Student: The target is large ribosomal subunit protein eL30 from Methanothrix thermoacetophila: MINIDRALRSSIRTGKVVLGSNSSLEHGLRGDAKLIIYASDCPEHVRQKLRSLEVPVYAYQSSGRDLGAACGKPFPVAALAVIEPGDSEIMALLREIRGVANE

The starting antibody Fv, numbered sequentially along its heavy (HC) and light (LC) chains, is: VH: QVQLVQSGAEVKKPGASVKVSCKASGYTFTDYSIHWVRQAPGQGLEWMGYIIPITGEAKYHQNFKDRVTMTRDTSISTAYMELSRLRSDDTAVYYCARGGSRPDVRAFIAYWGQGTTVTVSS VL: DIVMSQSPSSLSASVGDRVTITCKSSQSLYVSIVNKNLLAWYQQKPGKSPKLLIYWGSSRLSGVPDRFSGSGSGTDFTLTISSLQPEDFATYYCQQRADGYTFGQGTKLEIK

Backbone model:
């Protein structure tokens, strides 16, 4: 069972995560993002731009409201980028969900 | 110190497949995408696609998506490109390549393998 | 695909000359959120792998001589070599990465 929410909270606490579609795209283009996560209701235009990056992309199975809550935020998050995973197992989990991480 | 060392030249007949390897060293293999670019004799550079080694996910140029498979083995820091149903116009030098090491250069291909000549002749 | 058109296809010049190679893309390469263009220039000598010269439209890679410069924005880009040296005779490619990766057809720079 993949517990991406727990891993994400750990990255936020002990690493570096940027929230927002524009911040995620900027860091992906600059080459310092290690993983991008987008919500199920992320606009298609944004999803297409994020998918064009050379960064691993994970399609979060729930809404931006739920992704925001997973980040401990009171606002929706359409997309985010993990810059530094910290103590999190998020990159190891990503390796194990290979083949499931479809757009 | 970043190095991409490719497998040796191949001669194939039409209809066969070829698998070119690219062994990376001098950096953490799973941190960077590996691109494949080919160049037919006397012609320009043609991007084929890339693979993200940490996930194994690949993105292919539309011209190749039906015939190319890009894979990797993270335990030996090696990427592979396999092209099937070879035609004579697939004769080319095939390069693997990686983005730059500095963040501001990472978005651009900066390190290249030595190239692998694939000749397809009847 | 974004089409990249280089001009000229070939060019003869002498050591010491100033040369200009142009590249035009079928779509804008400007990315507003980073205020830069997704355009690179490569040099390739016969039998050798390409070498990155210019990235982000105008940024020179470390180790590339300052006689190489990139300029332009949007759809029109220029590579300039201010004083041609013997080692500069090569083929030059522009390359976009805004949508996939597309190279121009190349400009062969030959000694006159």
């Amino acid at each position: 069972m993949i517990n991406i929410d727990r891993a994400l909270r750990s990255s936020i606490r002990t690493g570096k995560v940027v929230l927002g579609s524009n911040s995620s795209l900027e860091h992906g283009l600059r080459g310092d993002a290690k993983l991008i996560i987008y919500a199920s209701d992320c606009p298609e235009h944004v999803r297409q731009k994020l998918r064009s990056l050379e960064v691993p992309v994970y399609a979060y199975q729930s809404s931006g409201r739920d992704l925001g809550a997973a980040c401990g935020k009171p606002f929706p998050v359409a997309a985010l980028a993990v810059i530094e995973p910290g103590d999190s197992e998020i990159m190891a989990l990503l390796r194990e969900i290979r083949g499931v991480a479809n757009e | 110190q970043v190095q991409l060392v490719q497998s040796g030249a191949e001669v194939k007949k039409p209809g066969a497949s070829v698998k070119v390897s690219c062994k990376a060293s001098g950096y953490t293999f799973t941190d960077y995408s590996i691109h494949w670019v080919r160049q037919a004799p006397g012609q320009g550079l043609e991007w084929m696609g890339y693979i993200i080694p940490i996930t194994g996910e690949a993105k292919y140029h539309q011209n190749f998506k039906d015939r190319v498979t890009m894979t990797r083995d993270t335990s030996i820091s090696t990427a592979y490109m396999e092209l099937s149903r070879l035609r004579s116009d697939d004769t080319a030098v095939y390069y693997c390549a990686r983005g730059g090491s500095r963040p501001d250069v990472r978005a651009f291909i900066a390190y290249w393998g030595q190239g692998t000549t694939v000749t397809v002749s009847s | 695909d974004i089409v990249m058109s280089q001009s000229p296809s070939s060019l003869s010049a002498s050591v010491g000359d100033r040369v200009t190679i142009t590249c035009k893309s079928s779509q804008s390469l400007y990315v507003s959120i980073v205020n830069k263009n997704l355009l690179a220039w490569y040099q390739q000598k016969p039998g050798k792998s390409p070498k990155l010269l210019i990235y982000w439209g105008s940024s020179r890679l470390s180790g590339v001589p300052d006689r190489f410069s990139g300029s332009g924005s949007g759809t029109d880009f220029t590579l300039t070599i201010s004083s041609l040296q013997p080692e500069d005779f090569a083929t030059y490619y522009c390359q976009q990465r805004a949508d996939g990766y597309t190279f121009g057809q190349g400009t062969k720079l030959e000694i006159k």

Tutor: All the structures and binding effects we discuss come from computation rather than measurement.

Student: What does HC I52F do?

Tutor: HC Ile52, in CDR-H2, rests against target Glu54 and Pro56. With phenylalanine, the design is far superior by the score and becomes the parent sequence. The ring keeps both contacts and adds target Val55, so it probably covers this loop more fully. Hydrogen bonds also appear from HC Ser33 to target Glu54 and from HC Lys59 to the backbone of target Arg51.

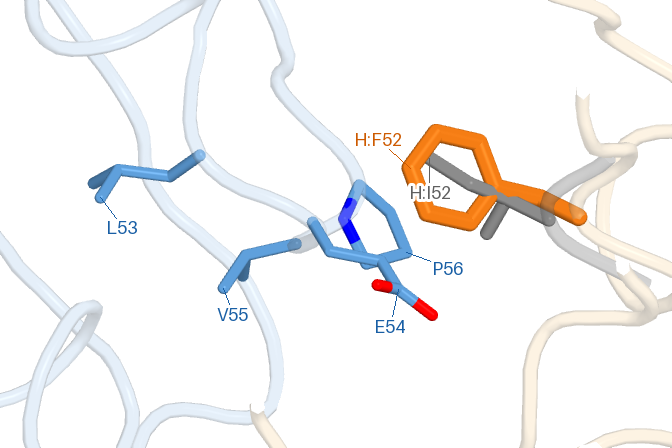
HC I52F is shown with the old side chain gray, the new one orange, and target Leu53, Glu54, Val55 and Pro56 blue. Only one of the repeated predictions is pictured each time, with dashes for its possible hydrogen bonds; some don't hold up in repeat predictions, and the text doesn't count them.

Student: How about HC S33R?

Tutor: HC Ser33, in CDR-H1, touches target Glu54 and hydrogen-bonds to it. By the score, arginine is far inferior to the parent sequence. No reliable pose emerges, so I can only infer that it is too long for this spot, despite a charge that complements glutamate.

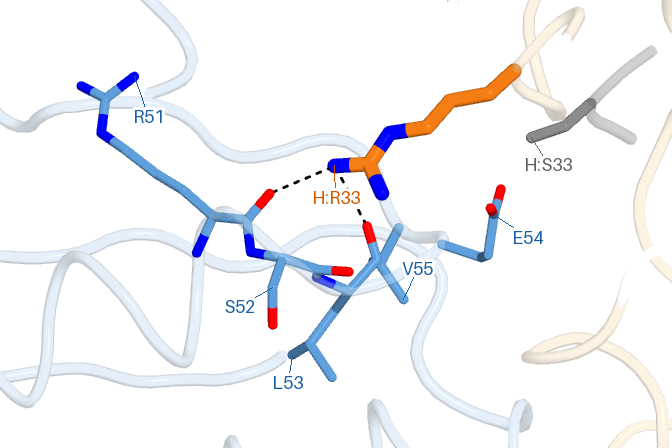
HC S33R appears beside target residues Arg51 through Val55.

Student: And HC I51M?

Tutor: HC Ile51 is in CDR-H2 but makes no consistent contact with the target. The design is about level with the parent sequence, which stays as it is. Methionine finds no lasting contact either, which probably explains the tie.

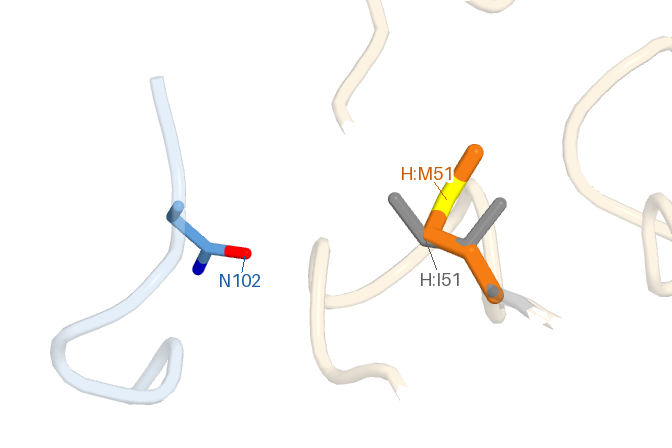
HC I51M is drawn with target Asn102.

Student: What happens with LC L38I?

Tutor: LC Leu38, in CDR-L1, leans on Leu29 in a target helix. The score is essentially unchanged, and leucine stays. Isoleucine loses that contact, while others appear, including HC Pro103 against target Asp32. Either they compensate or the leucine contact matters little.

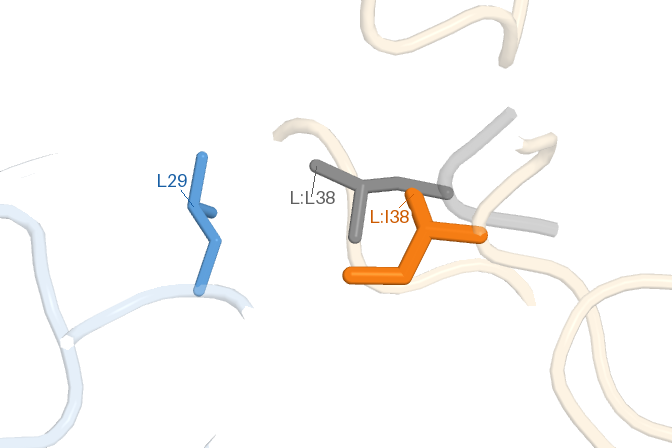
LC L38I is shown with target Leu29.

Student: What about HC E57H/A58Y?

Tutor: In CDR-H2, HC Glu57 forms a salt bridge with target Arg98, while HC Ala58 has no stable target partner. The pair is far inferior by the score, and its placement is uncertain. Losing the charge pairing could hurt, as could the bulk of tyrosine, but the two effects cannot be separated.

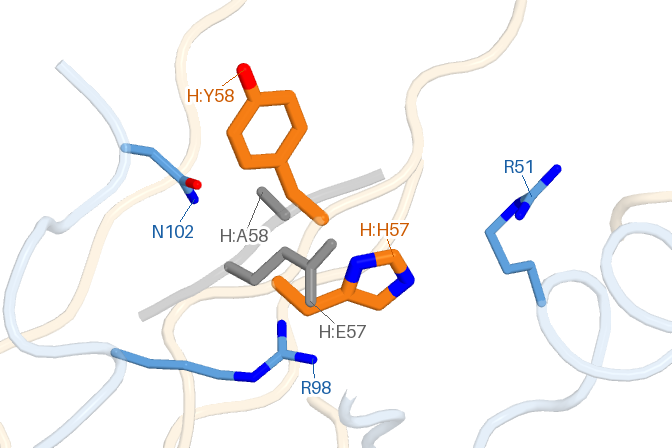
HC E57H/A58Y is laid onto the parent sequence's pose, with target Arg51, Arg98 and Asn102.

Student: How does HC T55N fare?

Tutor: HC Thr55, also in CDR-H2, lies against target Leu94 and Arg98. This design is superior by the score, so it becomes the parent sequence. Asparagine keeps the Leu94 contact, loses Arg98 and shows no new hydrogen bond to the target. The contacts do not explain the gain.

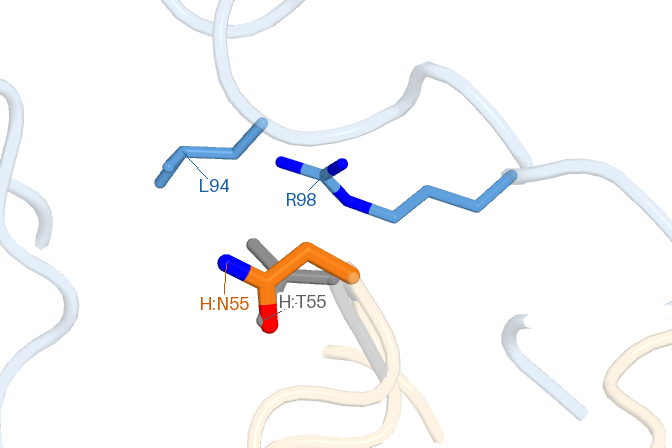
HC T55N appears with target Leu94 and Arg98.

Student: What if HC F52I restores the isoleucine?

Tutor: HC Phe52 spans target Glu54, Val55 and Pro56. Going back gives a design far inferior by the score, so phenylalanine stays. The Val55 contact disappears, and gains elsewhere, such as a hydrogen bond from HC Arg106 to the backbone of target Gly31, apparently cannot replace the ring's coverage.

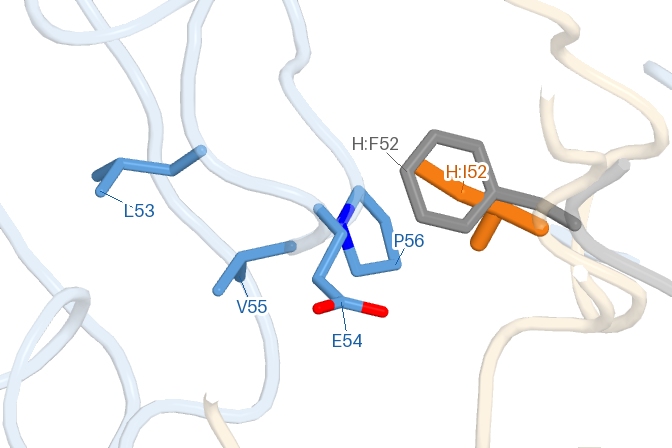
HC F52I is drawn beside target Leu53, Glu54, Val55 and Pro56.

Student: And HC H35Y/LC Y101L?

Tutor: HC His35 in CDR-H1 and LC Tyr101 in CDR-L3 both hydrogen-bond to target Glu54. By the score, the combination is far inferior. The new HC Tyr35 still bonds to Glu54, but LC Leu101 has no hydroxyl to offer, and HC Tyr50 stops resting on the glutamate. A lost polar partner or crowding by the larger ring may be responsible, though neither substitution is tested alone.

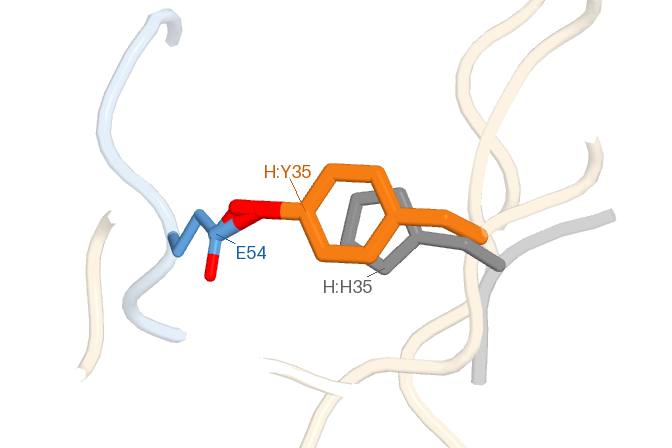
HC H35Y is shown with target Glu54.

Student: What does LC L38W give?

Tutor: In the current parent sequence, LC Leu38 only grazes target Leu29. Tryptophan scores about the same and is not kept. It settles against Leu29, as does LC Val31, while LC Trp56 loses its contact there. This looks like one hydrophobic contact traded for another.

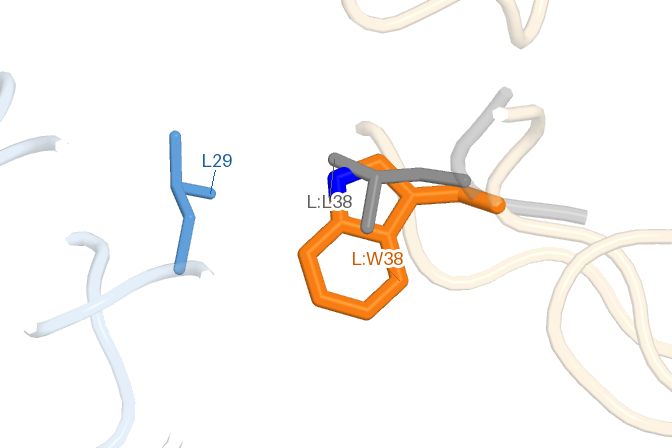
LC L38W appears next to target Leu29.

Student: How about HC Y50T?

Tutor: HC Tyr50, in CDR-H2, presses against target Glu54. Threonine proves far inferior by the score. It makes no consistent target contact, and HC Ser33 and His35 also lose their packing against Glu54. The large ring probably forms one wall of the pocket around that glutamate.

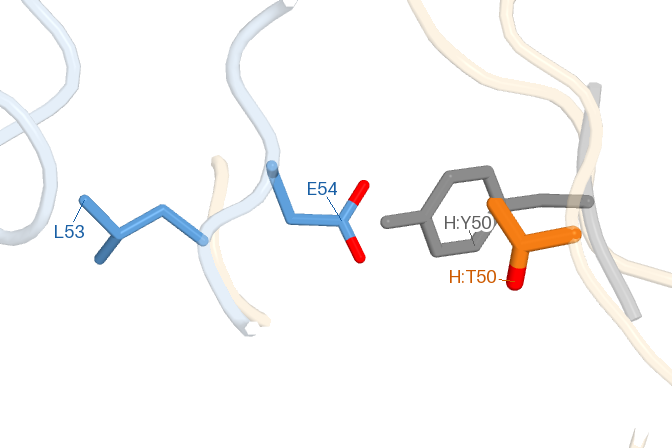
HC Y50T is drawn with target Leu53 and Glu54.

Student: And LC W56M?

Tutor: LC Trp56, in CDR-L2, sits against target Leu29. The score hardly moves, and the parent sequence stands. Methionine just brushes Leu29, while HC Pro103 picks up target Asp32. A large aromatic side chain seems dispensable here.

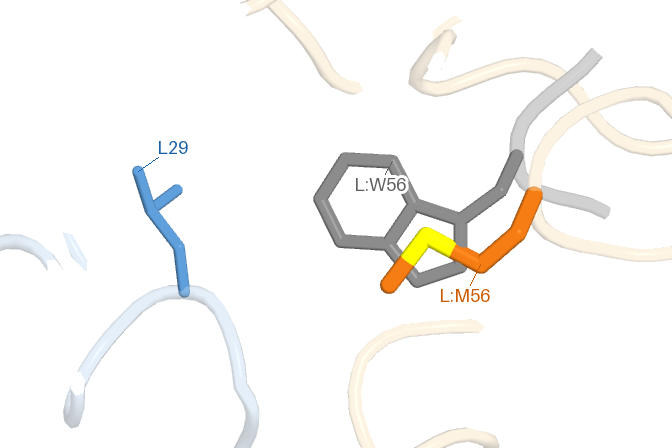
LC W56M is shown beside target Leu29.

Student: What comes of HC I54V?

Tutor: HC Ile54, in CDR-H2, touches Leu94 in a target helix. The valine design is inferior by the score. It still reaches Leu94, so the contacts offer no clear reason, although a side chain one carbon smaller may bury less hydrophobic surface.

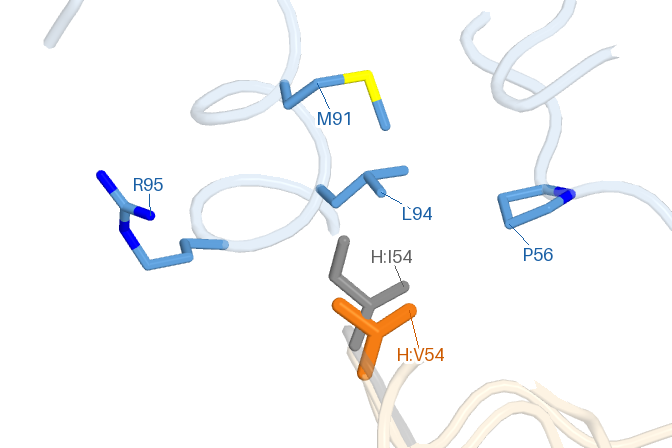
HC I54V appears with target Pro56, Met91, Leu94 and Arg95.

Student: What about HC P103K/LC I33N?

Tutor: HC Pro103 in CDR-H3 meets target Gly31, and LC Ile33 in CDR-L1 meets target Asn22 and Glu26. The design roughly ties with the parent sequence and is not carried forward. The lysine forms a salt bridge with target Asp32, the asparagine shifts to target Leu29, and HC Asp31 pairs with target Lys34. Meanwhile, HC His35 and LC Trp56 lose packing contacts. Gains and losses may cancel, or the salt bridges may add little, since charged groups must shed water to pair.

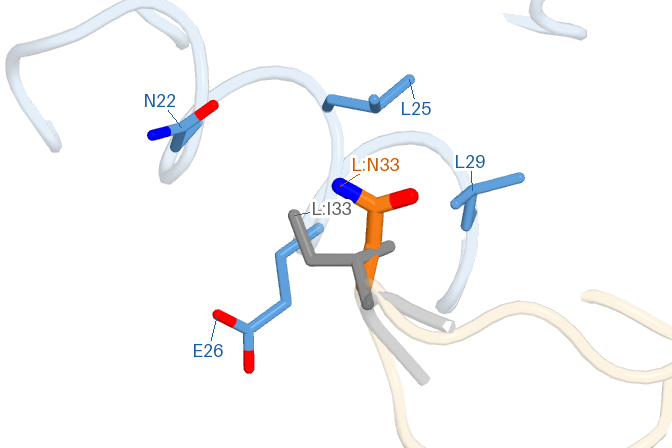
LC I33N is drawn with target Asn22, Leu25, Glu26 and Leu29.

Student: How does HC S33K do?

Tutor: HC Ser33 still touches and hydrogen-bonds to target Glu54 in the parent sequence. Lysine is far inferior by the score. It lies along Glu54 but bonds instead to the backbone of target Arg51, Ser52 and Leu53, while HC His35 and Tyr50 lose their packing on the glutamate. Together with the arginine result, this suggests that long side chains disturb a pocket that serine fits.

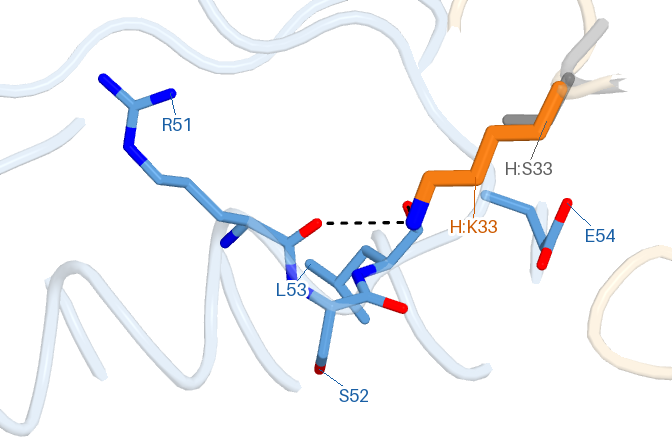
HC S33K is shown with target Arg51 through Glu54, with the old binder laid onto the new pose.

Student: And HC F52L?

Tutor: The HC Phe52 ring lies across target Glu54, Val55 and Pro56. By the score, leucine is far inferior. Like isoleucine, it keeps Glu54 and Pro56 but misses Val55. Hydrophobicity alone seems insufficient, and the ring's reach and flat face probably matter.

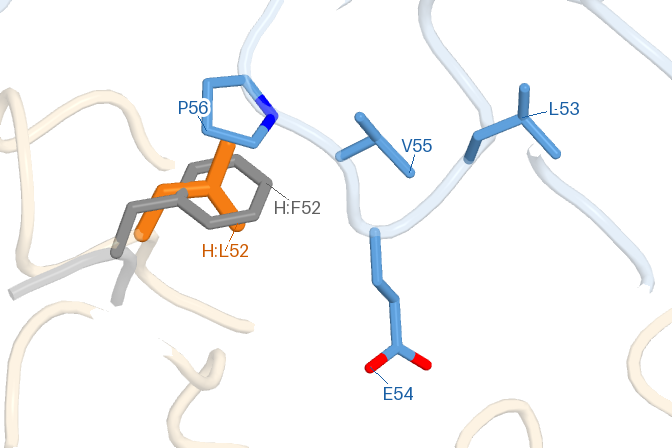
HC F52L appears beside target Leu53, Glu54, Val55 and Pro56.

Student: What does HC P103Q do?

Tutor: HC Pro103 rests on target Gly31. Glutamine leaves the score about where it is, so proline stays. The new side chain contacts target Asp32 instead, and LC Trp56 gains target Arg30. As the lysine design also suggests, this position appears tolerant.

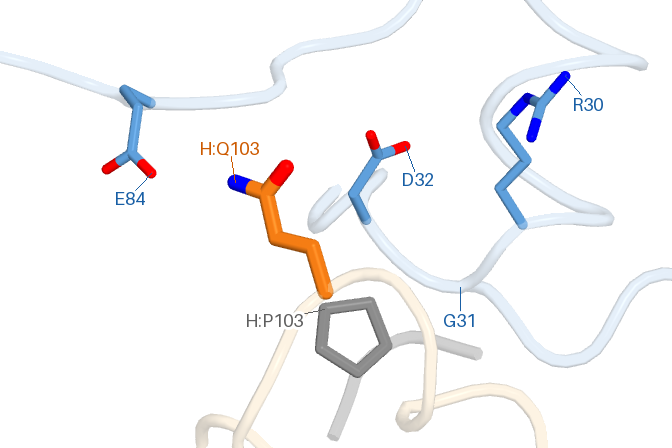
HC P103Q is drawn with target Arg30, Gly31, Asp32 and Glu84.

Student: How about HC G99N/F108W?

Tutor: Neither HC Gly99 nor HC Phe108, both in CDR-H3, has a consistent target contact. The design is superior by the score and becomes the parent sequence. HC Asn99 adds a hydrogen bond to target Glu54, HC Trp108 makes no lasting target contact, and LC Trp56 gains target Arg30. Another donor for the glutamate is a plausible reason, but tryptophan might help shape the loop, so the credit belongs to the pair.

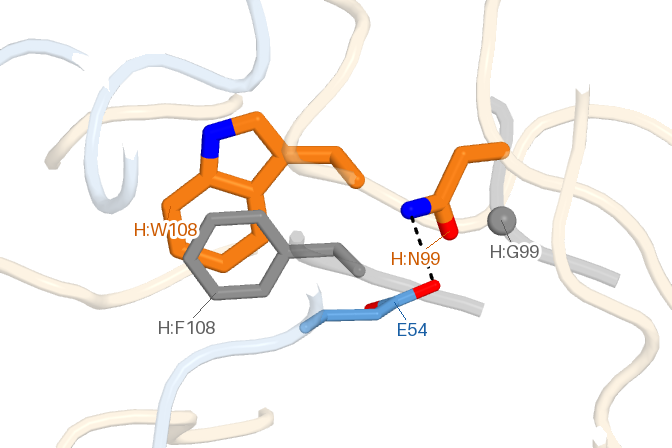
HC G99N/F108W is shown with target Glu54.

Student: Which design is best overall?

Tutor: The one carrying HC I52F/T55N/G99N/F108W, with LC unchanged. It is far superior to the start by the score, and its interface is predicted with confidence. Its sequence is: VH: QVQLVQSGAEVKKPGASVKVSCKASGYTFTDYSIHWVRQAPGQGLEWMGYIFPINGEAKYHQNFKDRVTMTRDTSISTAYMELSRLRSDDTAVYYCARNGSRPDVRAWIAYWGQGTTVTVSS VL: DIVMSQSPSSLSASVGDRVTITCKSSQSLYVSIVNKNLLAWYQQKPGKSPKLLIYWGSSRLSGVPDRFSGSGSGTDFTLTISSLQPEDFATYYCQQRADGYTFGQGTKLEIK

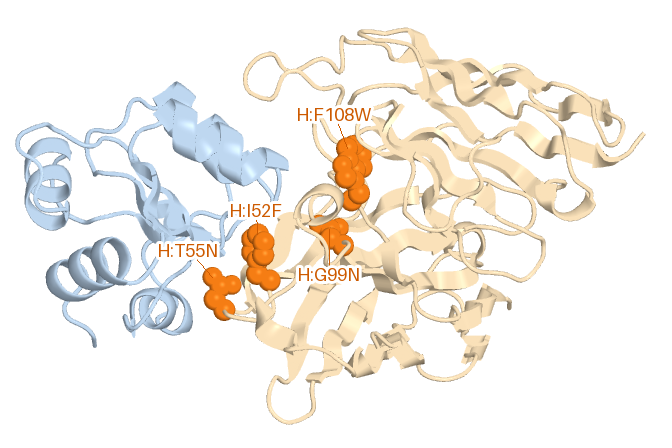
The whole final complex has the target in pale blue, the binder in pale orange, and the side chains that differ from the start as orange spheres.

Student: So what does this target want from a binder?

Tutor: The predictions favor a close-fitting pocket around target Glu54, consistent with a carboxylate needing polar partners once it leaves water. HC Ser33, HC His35, HC Asn99 and LC Tyr101 supply hydrogen bonds, LC Arg97 supplies a salt bridge, and HC Tyr50 provides an aromatic wall. Beside that pocket, they favor phenylalanine at HC 52 to cover target Glu54 through Pro56. Near target Leu94, they prefer isoleucine to valine at HC 54 and asparagine to threonine at HC 55.

LC 38, LC 56 and HC 103, which face target Leu29 through Asp32, accept the substitutions tried with little change in predicted binding. The predictions argue against long, positively charged side chains at HC 33, aliphatic ones at HC 52 and a small one at HC 50. They also disfavor the paired substitutions that remove HC Glu57 or LC Tyr101. Above all, they favor keeping the pocket around target Glu54 intact and the aromatic ring beside it.